Q: What are the two starting sequences?

A: The target is a DUF1653 domain-containing protein from Faecalibaculum rodentium: MSCIGFDTLHIGGQYRHFKGDVYTVIGAANDVDDMNSPLVVYMDASGILWARRLSDFMSEVDREKYPDADQDTRFKYIGERVEAV

The binder is an antibody Fv: VH: QVQLQQSGGGLVQPGGSMKIFCAASGFTFSEVDMDWVRQSPEKGLEWVAEIETEKHSGETYYAESVKGRFTITRDDSKSRMSLQMNSLRAEDTGIYYCSGFRGGQDYWGQGTTVTVSS VL: DIQLTQTPLSLPVSLGDQASISCRSSQSITSNGRPATVHWYLQKPGQSPKLLIYKTDNRASGVPDRFSGSGSGTDFTLKISSVEAEDLGVYFCSQTGSDITFGGGTKLEIK

Predicted complex (target, then binder):
Amino acid sequence: MSCIGFDTLHIGGQYRHFKGDVYTVIGAANDVDDMNSPLVVYMDASGILWARRLSDFMSEVDREKYPDADQDTRFKYIGERVEAV
Amino acid sequence: QVQLQQSGGGLVQPGGSMKIFCAASGFTFSEVDMDWVRQSPEKGLEWVAEIETEKHSGETYYAESVKGRFTITRDDSKSRMSLQMNSLRAEDTGIYYCSGFRGGQDYWGQGTTVTVSS
Amino acid sequence: DIQLTQTPLSLPVSLGDQASISCRSSQSITSNGRPATVHWYLQKPGQSPKLLIYKTDNRASGVPDRFSGSGSGTDFTLKISSVEAEDLGVYFCSQTGSDITFGGGTKLEIK
């Protein structure tokens, strides 16, 4: 059996990059120049938006280079952002 | 023949700026994540910065001691990377090595001395 | 963050001796349950560092069989089965988690 949520992008969710920073996924976007390679749009703690290919965002840490990384995926889902009232 | 050839460096006053360079030959530079590592008598070997390949959008990482002051860049078409160092401090003094690792093999430049002193 | 402590600081040997260098990590397991690993480098006099062993016990390309790495938990060891003159220099351990850190070094020298 596959892990629950293993290949699922959680829109609005918080993700930890393997180097430690936390981001919020804003959404996915099509690349009109390469429709087979969509992008993930995500926001850092300062509110700046970033984009990278979905395949890269969902990829695993290179254990040859980072054998002791604290997580297996380059971005690890860590839950939904808690809304302020 | 695999080689990382470094250039730049020298003496600079505190608060000054300097750029150092690393040119690669003999391997596919664009497929190797690249790092700067510095060495001083006081701190030994200390990782400074990393720049990943295009596979990961050339993402950059910095040691806390240099974040906001140093900028690592690469130009894969020229097989070259550089480190721009601003707001230099005496504690940045050392020998700077460019390095990379892939497939059980490492690559190191010969080292470039940076001296930050009045 | 993982701290690395090397012992001894200096290791005088005769050529042909076995040598053993220790590296102790502050953590035995990463936060995701994987065992910690270390890498070993040699810096010969006047040269840049060169990888010897990665991921605790894997010899890097071109490294002679007399070098071996071992360890588990917090304790890691580099062994040289029969020291040759070309092995002299400073040995560093390192780790590559979210940050990269190095041990303080062990100088292998002729007594």
């Amino acid at each position: 059996m596959s892990c629950i949520g293993f290949d699922t992008l959680h829109i609005g969710g918080q993700y930890r990059h393997f180097k430690g920073d936390v981001y919020t996924v804003i959404g996915a976007a099509n690349d009109v120049d390469d429709m087979n390679s969509p992008l993930v749009v995500y926001m850092d703690a300062s509110g700046i938006l970033w984009a990278r290919r979905l395949s890269d965002f969902m990829s695993e840490v290179d254990r040859e280079k980072y054998p002791d990384a604290d997580q297996d995926t380059r971005f690890k889902y860590i839950g939904e952002r808690v809304e302020a009232v | 023949q695999v080689q990382l050839q470094q250039s730049g460096g020298g003496l600079v006053q505190p608060g000054g700026s300097m750029k150092i360079f690393c040119a690669a030959s003999g391997f596919t530079f664009s497929e190797v994540d690249m790092d700067w590592v510095r060495q001083s008598p006081e701190k030994g070997l200390e990782w400074v910065a990393e720049i990943e390949t295009e596979k990961h959008s050339g993402e950059t990482y910095y040691a806390e001691s240099v974040k906001g002051r140093f900028t690592i860049t690469r130009d894969d078409s020229k097989s070259r990377m550089s480190l721009q160092m601003n707001s230099l401090r005496a504690e940045d003094t050392g020998i700077y090595y460019c390095s990379g690792f892939r497939g059980g093999q490492d690559y190191w430049g010969q080292g470039t001395t940076v001296t930050v002193s009045s | 963050d993982i701290q690395l402590t090397q012992t001894p600081l200096s290791l005088p040997v005769s050529l042909g001796d076995q040598a053993s260098i220790s590296c102790r990590s502050s953590q035995s397991i990463t936060s995701n349950g994987r065992p910690a690993t270390v890498h070993w480098y040699l810096q010969k006099p006047g040269q840049s560092p060169k990888l010897l062993i990665y991921k605790t016990d894997n010899r890097a390309s071109g490294v002679p069989d007399r070098f071996s790495g071992s360890g588990s938990g917090t304790d890691f060891t580099l062994k040289i089965s029969s020291v040759e003159a070309e092995d002299l220099g400073v040995y560093f351990c390192s780790q590559t988690g979210s940050d990269i850190t190095f041990g303080g070094g062990t100088k292998l020298e002729i007594k």

Q: Where do they meet?

A: Mainly along the target's loop from R63 to R74, with H17, K19, R52 and D56 alongside. Binder residues carry HC or LC, for heavy or light chain, and are numbered sequentially along each chain; unprefixed residues are the target's. Acidic HC residues face K19, R52, K65 and R74, while the LC loops cover Y66 through D72. Every structure and binding outcome here is computed by structure prediction, not measured.

Q: What does LC G97K do? This CDR-L3 glycine only grazes Y66, D68 and A69.

A: The mutant ranks worse than the start and is dropped. It has no reliable predicted pose, so contacts cannot explain the result. A long side chain may be hard to accommodate here.

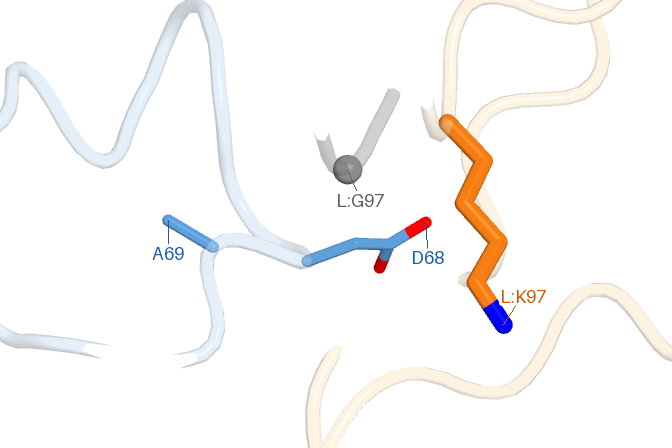
LC G97K near target D68 and A69, with the old side chain gray, the new one orange and target residues blue. These views use one predicted model apiece and draw its polar contacts as dashes; only those that persist from model to model count as bonds in the text.

Q: What about HC E54Q with LC K55R? The CDR-H2 glutamate has no lasting target contact, and the CDR-L2 lysine rests against P67.

A: The pair is a predicted gain and becomes the working design. HC Q54 still makes no lasting contact, and LC R55 still lies against P67. Elsewhere, LC S31 gains hydrogen bonding to D70, and HC E59 loses its salt bridge to R74. Shedding a negative charge may suit this acidic target, but neither change is isolated.

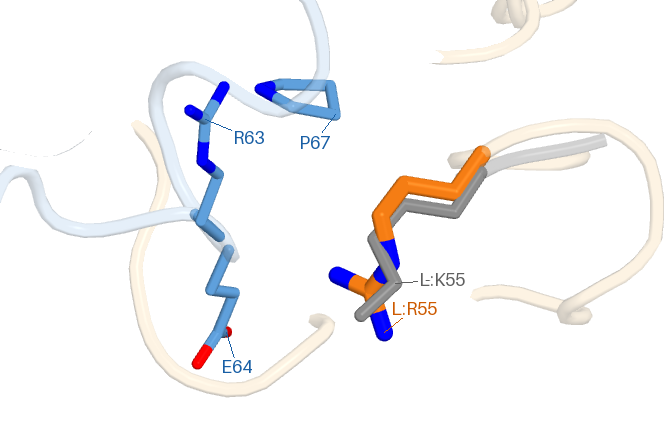
LC K55R with target R63, E64 and P67.

Q: And HC E50D with LC R55H? HC E50, in CDR-H2, forms salt bridges with K19 and K65, and both touches and hydrogen-bonds to Y66. LC R55 meets P67.

A: The ranking is about level, so the working design stays. The shorter HC D50 keeps K65 and the Y66 hydrogen bond but loses K19. LC H55 contacts P67 and E64, hydrogen-bonding to the latter's backbone, and HC E59 regains R74. Gains and losses may cancel.

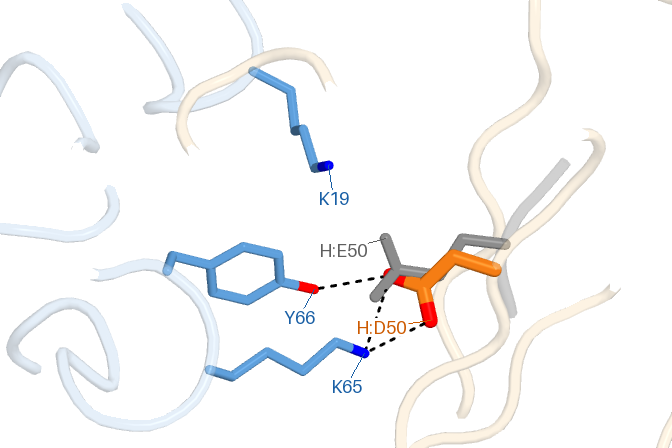
HC E50D with target K19, K65 and Y66.

Q: How does LC T96V fare? This CDR-L3 threonine leans on Y66, and its backbone hydrogen-bonds to that of D68.

A: It scores above the working design and replaces it. Valine keeps those contacts and adds P67. Trading a hydroxyl for a methyl preserves the branched shape while offering a nonpolar surface, which probably suits the tyrosine and proline rings.

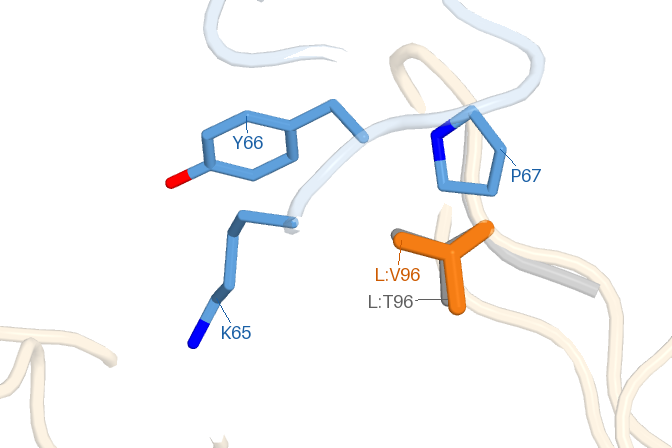
LC T96V with target K65, Y66 and P67.

Q: What happens with HC H56D? The CDR-H2 histidine sits against D56 and R74 and hydrogen-bonds to both.

A: The predicted loss is large, and the change is discarded. No dependable pose emerges. Aspartate might pair with R74, but it removes the ring and places a negative charge beside D56, a likely source of repulsion.

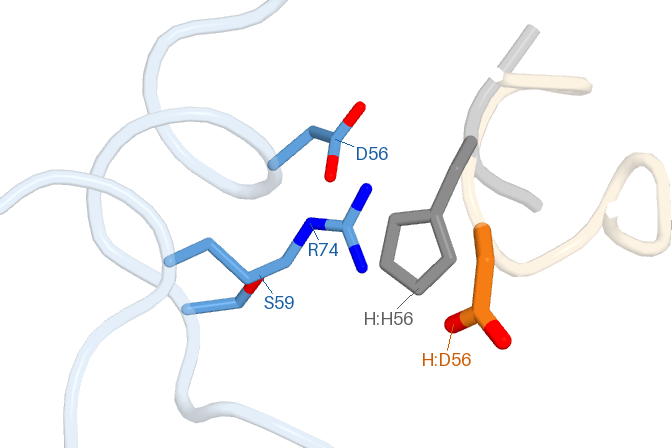
HC H56D laid onto the earlier design's pose, with target D56, S59 and R74.

Q: Suppose LC R55V is combined with LC S98I. The arginine contacts P67, and the CDR-L3 serine contacts K19.

A: This mutant ranks far worse and is set aside. Its pose is too uncertain to read contacts from. Valine might fall short of P67, or isoleucine might crowd K19; either change or both could be responsible.

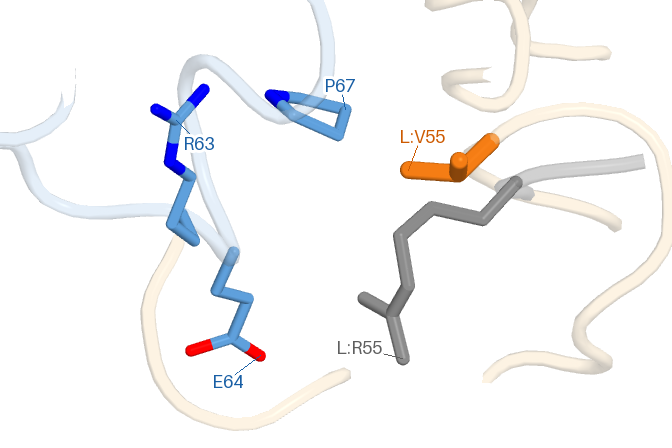
LC R55V with target R63, E64 and P67.

Q: What of LC A36H, where a CDR-L1 alanine just brushes D68?

A: The predicted effect is neutral, and alanine stays. Histidine lies against D68 and hydrogen-bonds to it, but LC Q95 loses its own hydrogen bond to that residue. The aspartate may simply be exchanging partners.

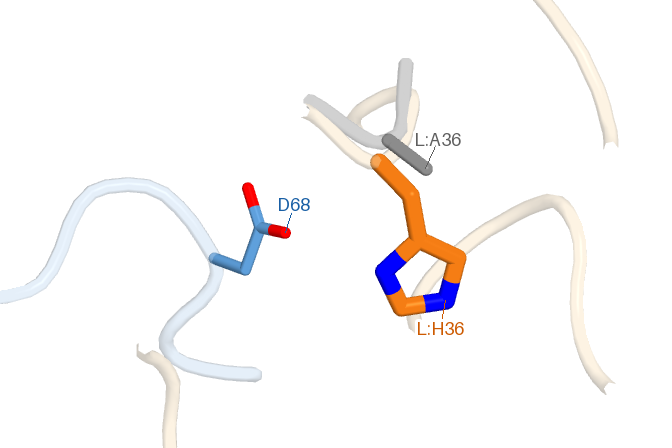
LC A36H with target D68.

Q: And LC S31G? This CDR-L1 serine touches D70 and hydrogen-bonds to its backbone.

A: It scores about the same and is not kept. Glycine bonds to D70 through its own backbone, and LC N32 picks up contact with D70. The loop seems able to hold that residue without the serine side chain.

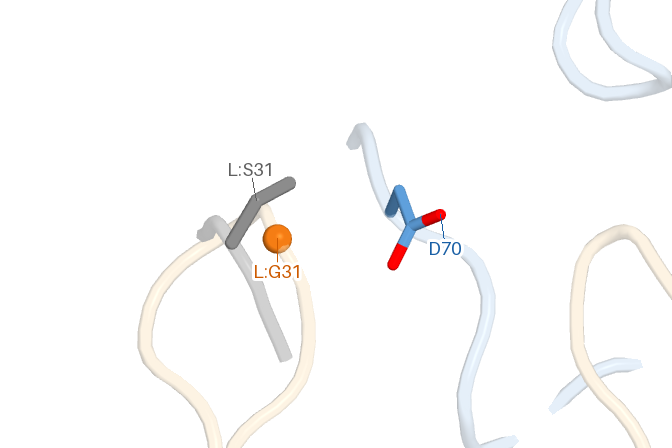
LC S31G with target D70.

Q: How about HC G103N with LC A36K? In the working design, the CDR-H3 glycine is only marginally in contact with E64, as is the alanine with D68.

A: The mutant is superior by the score, and both changes are carried forward. HC N103 makes a backbone hydrogen bond to E64, while LC K36 lies against D68 and forms a salt bridge. LC T30, LC S31 and LC N32 add contacts with D70, though some hydrogen bonds to D68, D70 and D72 disappear. A positive charge plausibly suits this acidic stretch, but the credit cannot be divided between the changes.

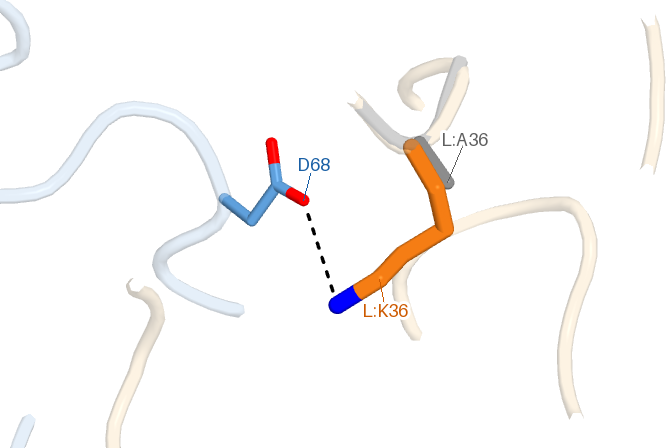
LC A36K with target D68.

Q: What if LC K36M comes with LC G97K? The lysine pairs with D68, and the glycine skims Y66, D68 and A69.

A: There is no clear predicted difference, so neither is adopted. LC M36 still touches D68 but cannot form the salt bridge. LC K97 reaches D68 and D70, forming a salt bridge with D70. Lysine can therefore fit there in this setting, and one charge pair may substitute for the other.

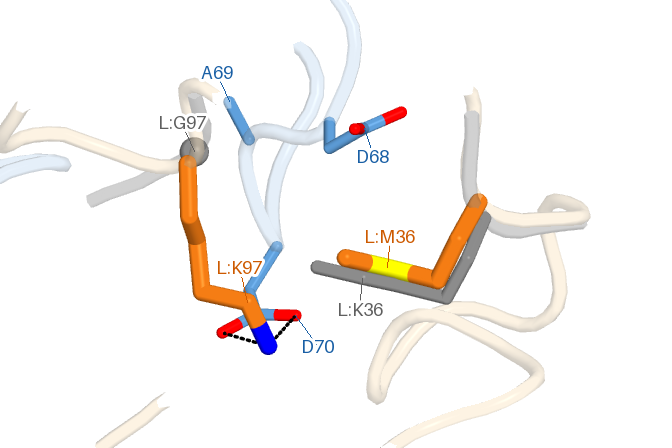
LC G97K and LC K36M with target D68, A69 and D70.

Q: What comes of HC R102K with LC S98A? The CDR-H3 arginine hardly reaches E64, and the serine rests on K19.

A: The mutant ranks alongside the working design, which stands. HC K102 remains peripheral, LC A98 only brushes F18, K19, A69 and D70, and LC N32 gains a hydrogen bond to the D70 backbone. Keeping the charge at one position and a small size at the other probably disturbs little.

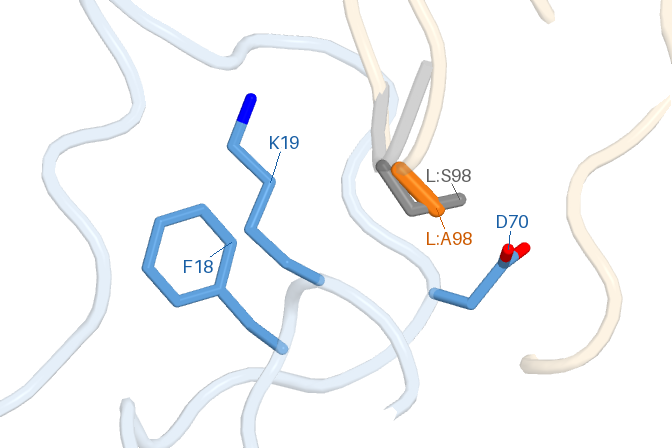
LC S98A with target F18, K19 and D70.

Q: And LC G97K together with LC S98A? The glycine lies lightly beside Y66, D68 and A69, and the serine against K19.

A: The predicted effect is negative, and the pair is dropped. LC K97 again forms a salt bridge with D70, and LC A98 contacts K19, with a backbone hydrogen bond. However, LC K36 loses its salt bridge to D68, and LC T30 loses D70. The lysines may compete for the same acidic patch, although that cannot explain the loss from LC G97K alone, when LC position 36 holds alanine.

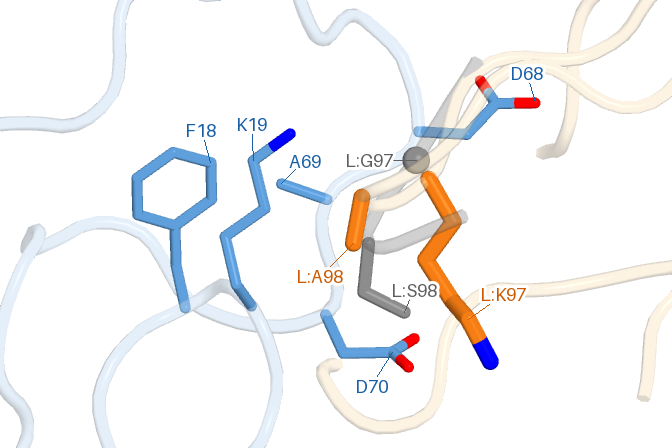
LC G97K and LC S98A with target F18, K19, D68, A69 and D70.

Q: What do LC T30Y and LC N32H do? In CDR-L1, the threonine touches D68 and D70, and the asparagine touches D70.

A: Together they are inferior by the score and are not retained. LC H32 spreads across D70, Q71 and D72, hydrogen-bonding to D72 and the D70 backbone. But LC Y30 has no stable contact, LC S31 loses its backbone bond to D70, and LC S98 loses K19. The bulkier rings may shift the loop, though neither is tested alone.

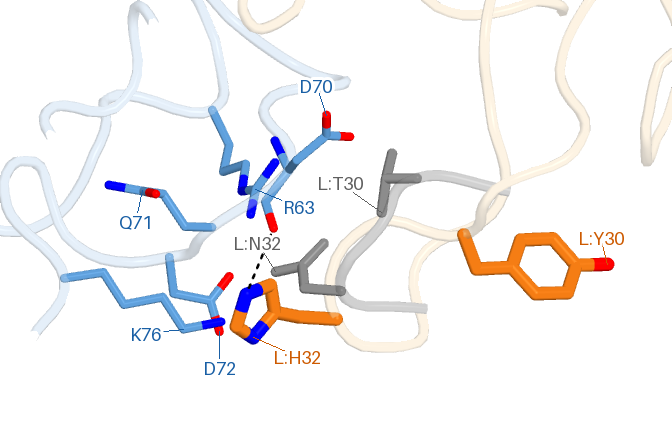
LC N32H and LC T30Y, with the old binder laid onto the new pose and target R63, D70, Q71, D72 and K76 drawn.

Q: What about LC S31E? The serine now contacts D70 and hydrogen-bonds to it through both backbone and side chain.

A: The ranking hardly moves, and serine remains. Glutamate keeps the backbone bond and the contact despite bringing a like charge near D70, while LC N32 gains a hydrogen bond to D72. As with glycine, the backbone seems to matter more than the side chain.

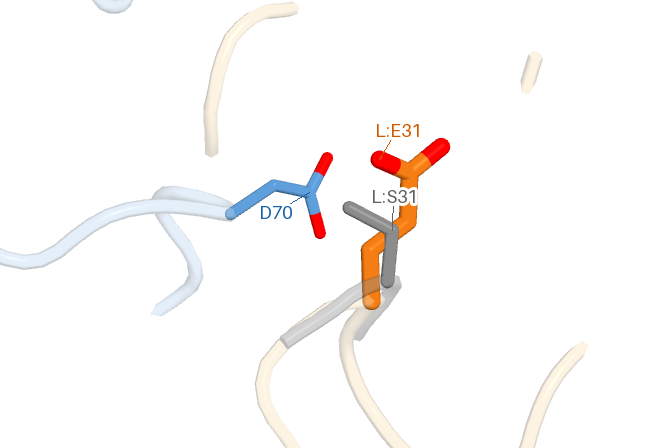
LC S31E with target D70.

Q: How do HC E52L and HC G104M fare? The CDR-H2 glutamate forms a salt bridge with R74, and the CDR-H3 glycine's backbone hydrogen-bonds to E64.

A: The mutant scores below the working design and is discarded. HC L52 only grazes Y66 and R74, and HC Y61 also loses its hydrogen bond to R74. HC M104 keeps the backbone bond and adds contact with E64, while HC F101 gains K65. Stripping R74 of polar partners is a likely cost, though methionine's share is unknown.

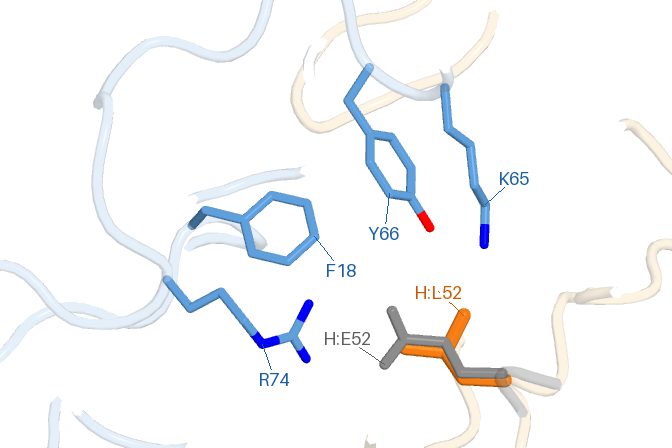
HC E52L with target F18, K65, Y66 and R74.

Q: Which design is best overall?

A: The one carrying HC E54Q, HC G103N, LC A36K, LC K55R and LC T96V. It ranks far better than the start, with moderate confidence in its predicted interface. Its sequence is: VH: QVQLQQSGGGLVQPGGSMKIFCAASGFTFSEVDMDWVRQSPEKGLEWVAEIETQKHSGETYYAESVKGRFTITRDDSKSRMSLQMNSLRAEDTGIYYCSGFRNGQDYWGQGTTVTVSS VL: DIQLTQTPLSLPVSLGDQASISCRSSQSITSNGRPKTVHWYLQKPGQSPKLLIYRTDNRASGVPDRFSGSGSGTDFTLKISSVEAEDLGVYFCSQVGSDITFGGGTKLEIK

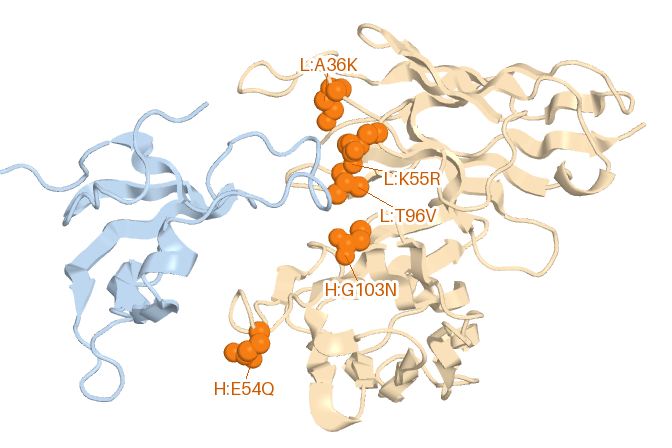
The final complex, with the target pale blue, the binder pale orange and side chains that differ from the start as orange spheres.

Q: What does this target want from a binder?

A: The predictions favor acidic partners for its basic residues: HC D35 and HC E50 for K65 and K19, HC E52 for R74, and HC E59 for R52. They favor histidine at HC 56, between D56 and R74, and compact, nonpolar valine at LC 96, against Y66 and P67. These two preferences rest on single changes. HC Y61 also covers H17, K19 and R74, while the CDR-H3 backbone holds E64.

On the light chain, the favored design places arginine at LC 55 against P67, lysine at LC 36 beside D68, and LC R34 by D72, though none is shown to help on its own. LC 31 tolerates varied side chains, and small residues appear adequate at LC 98.

The predictions argue against aspartate at HC 56 and give no reason to replace glycine with lysine at LC 97. Less certainly, because the changes come in pairs, they disfavor removing the charge at HC 52, putting rings at LC 30 and 32, and placing branched nonpolar residues at LC 55 and 98.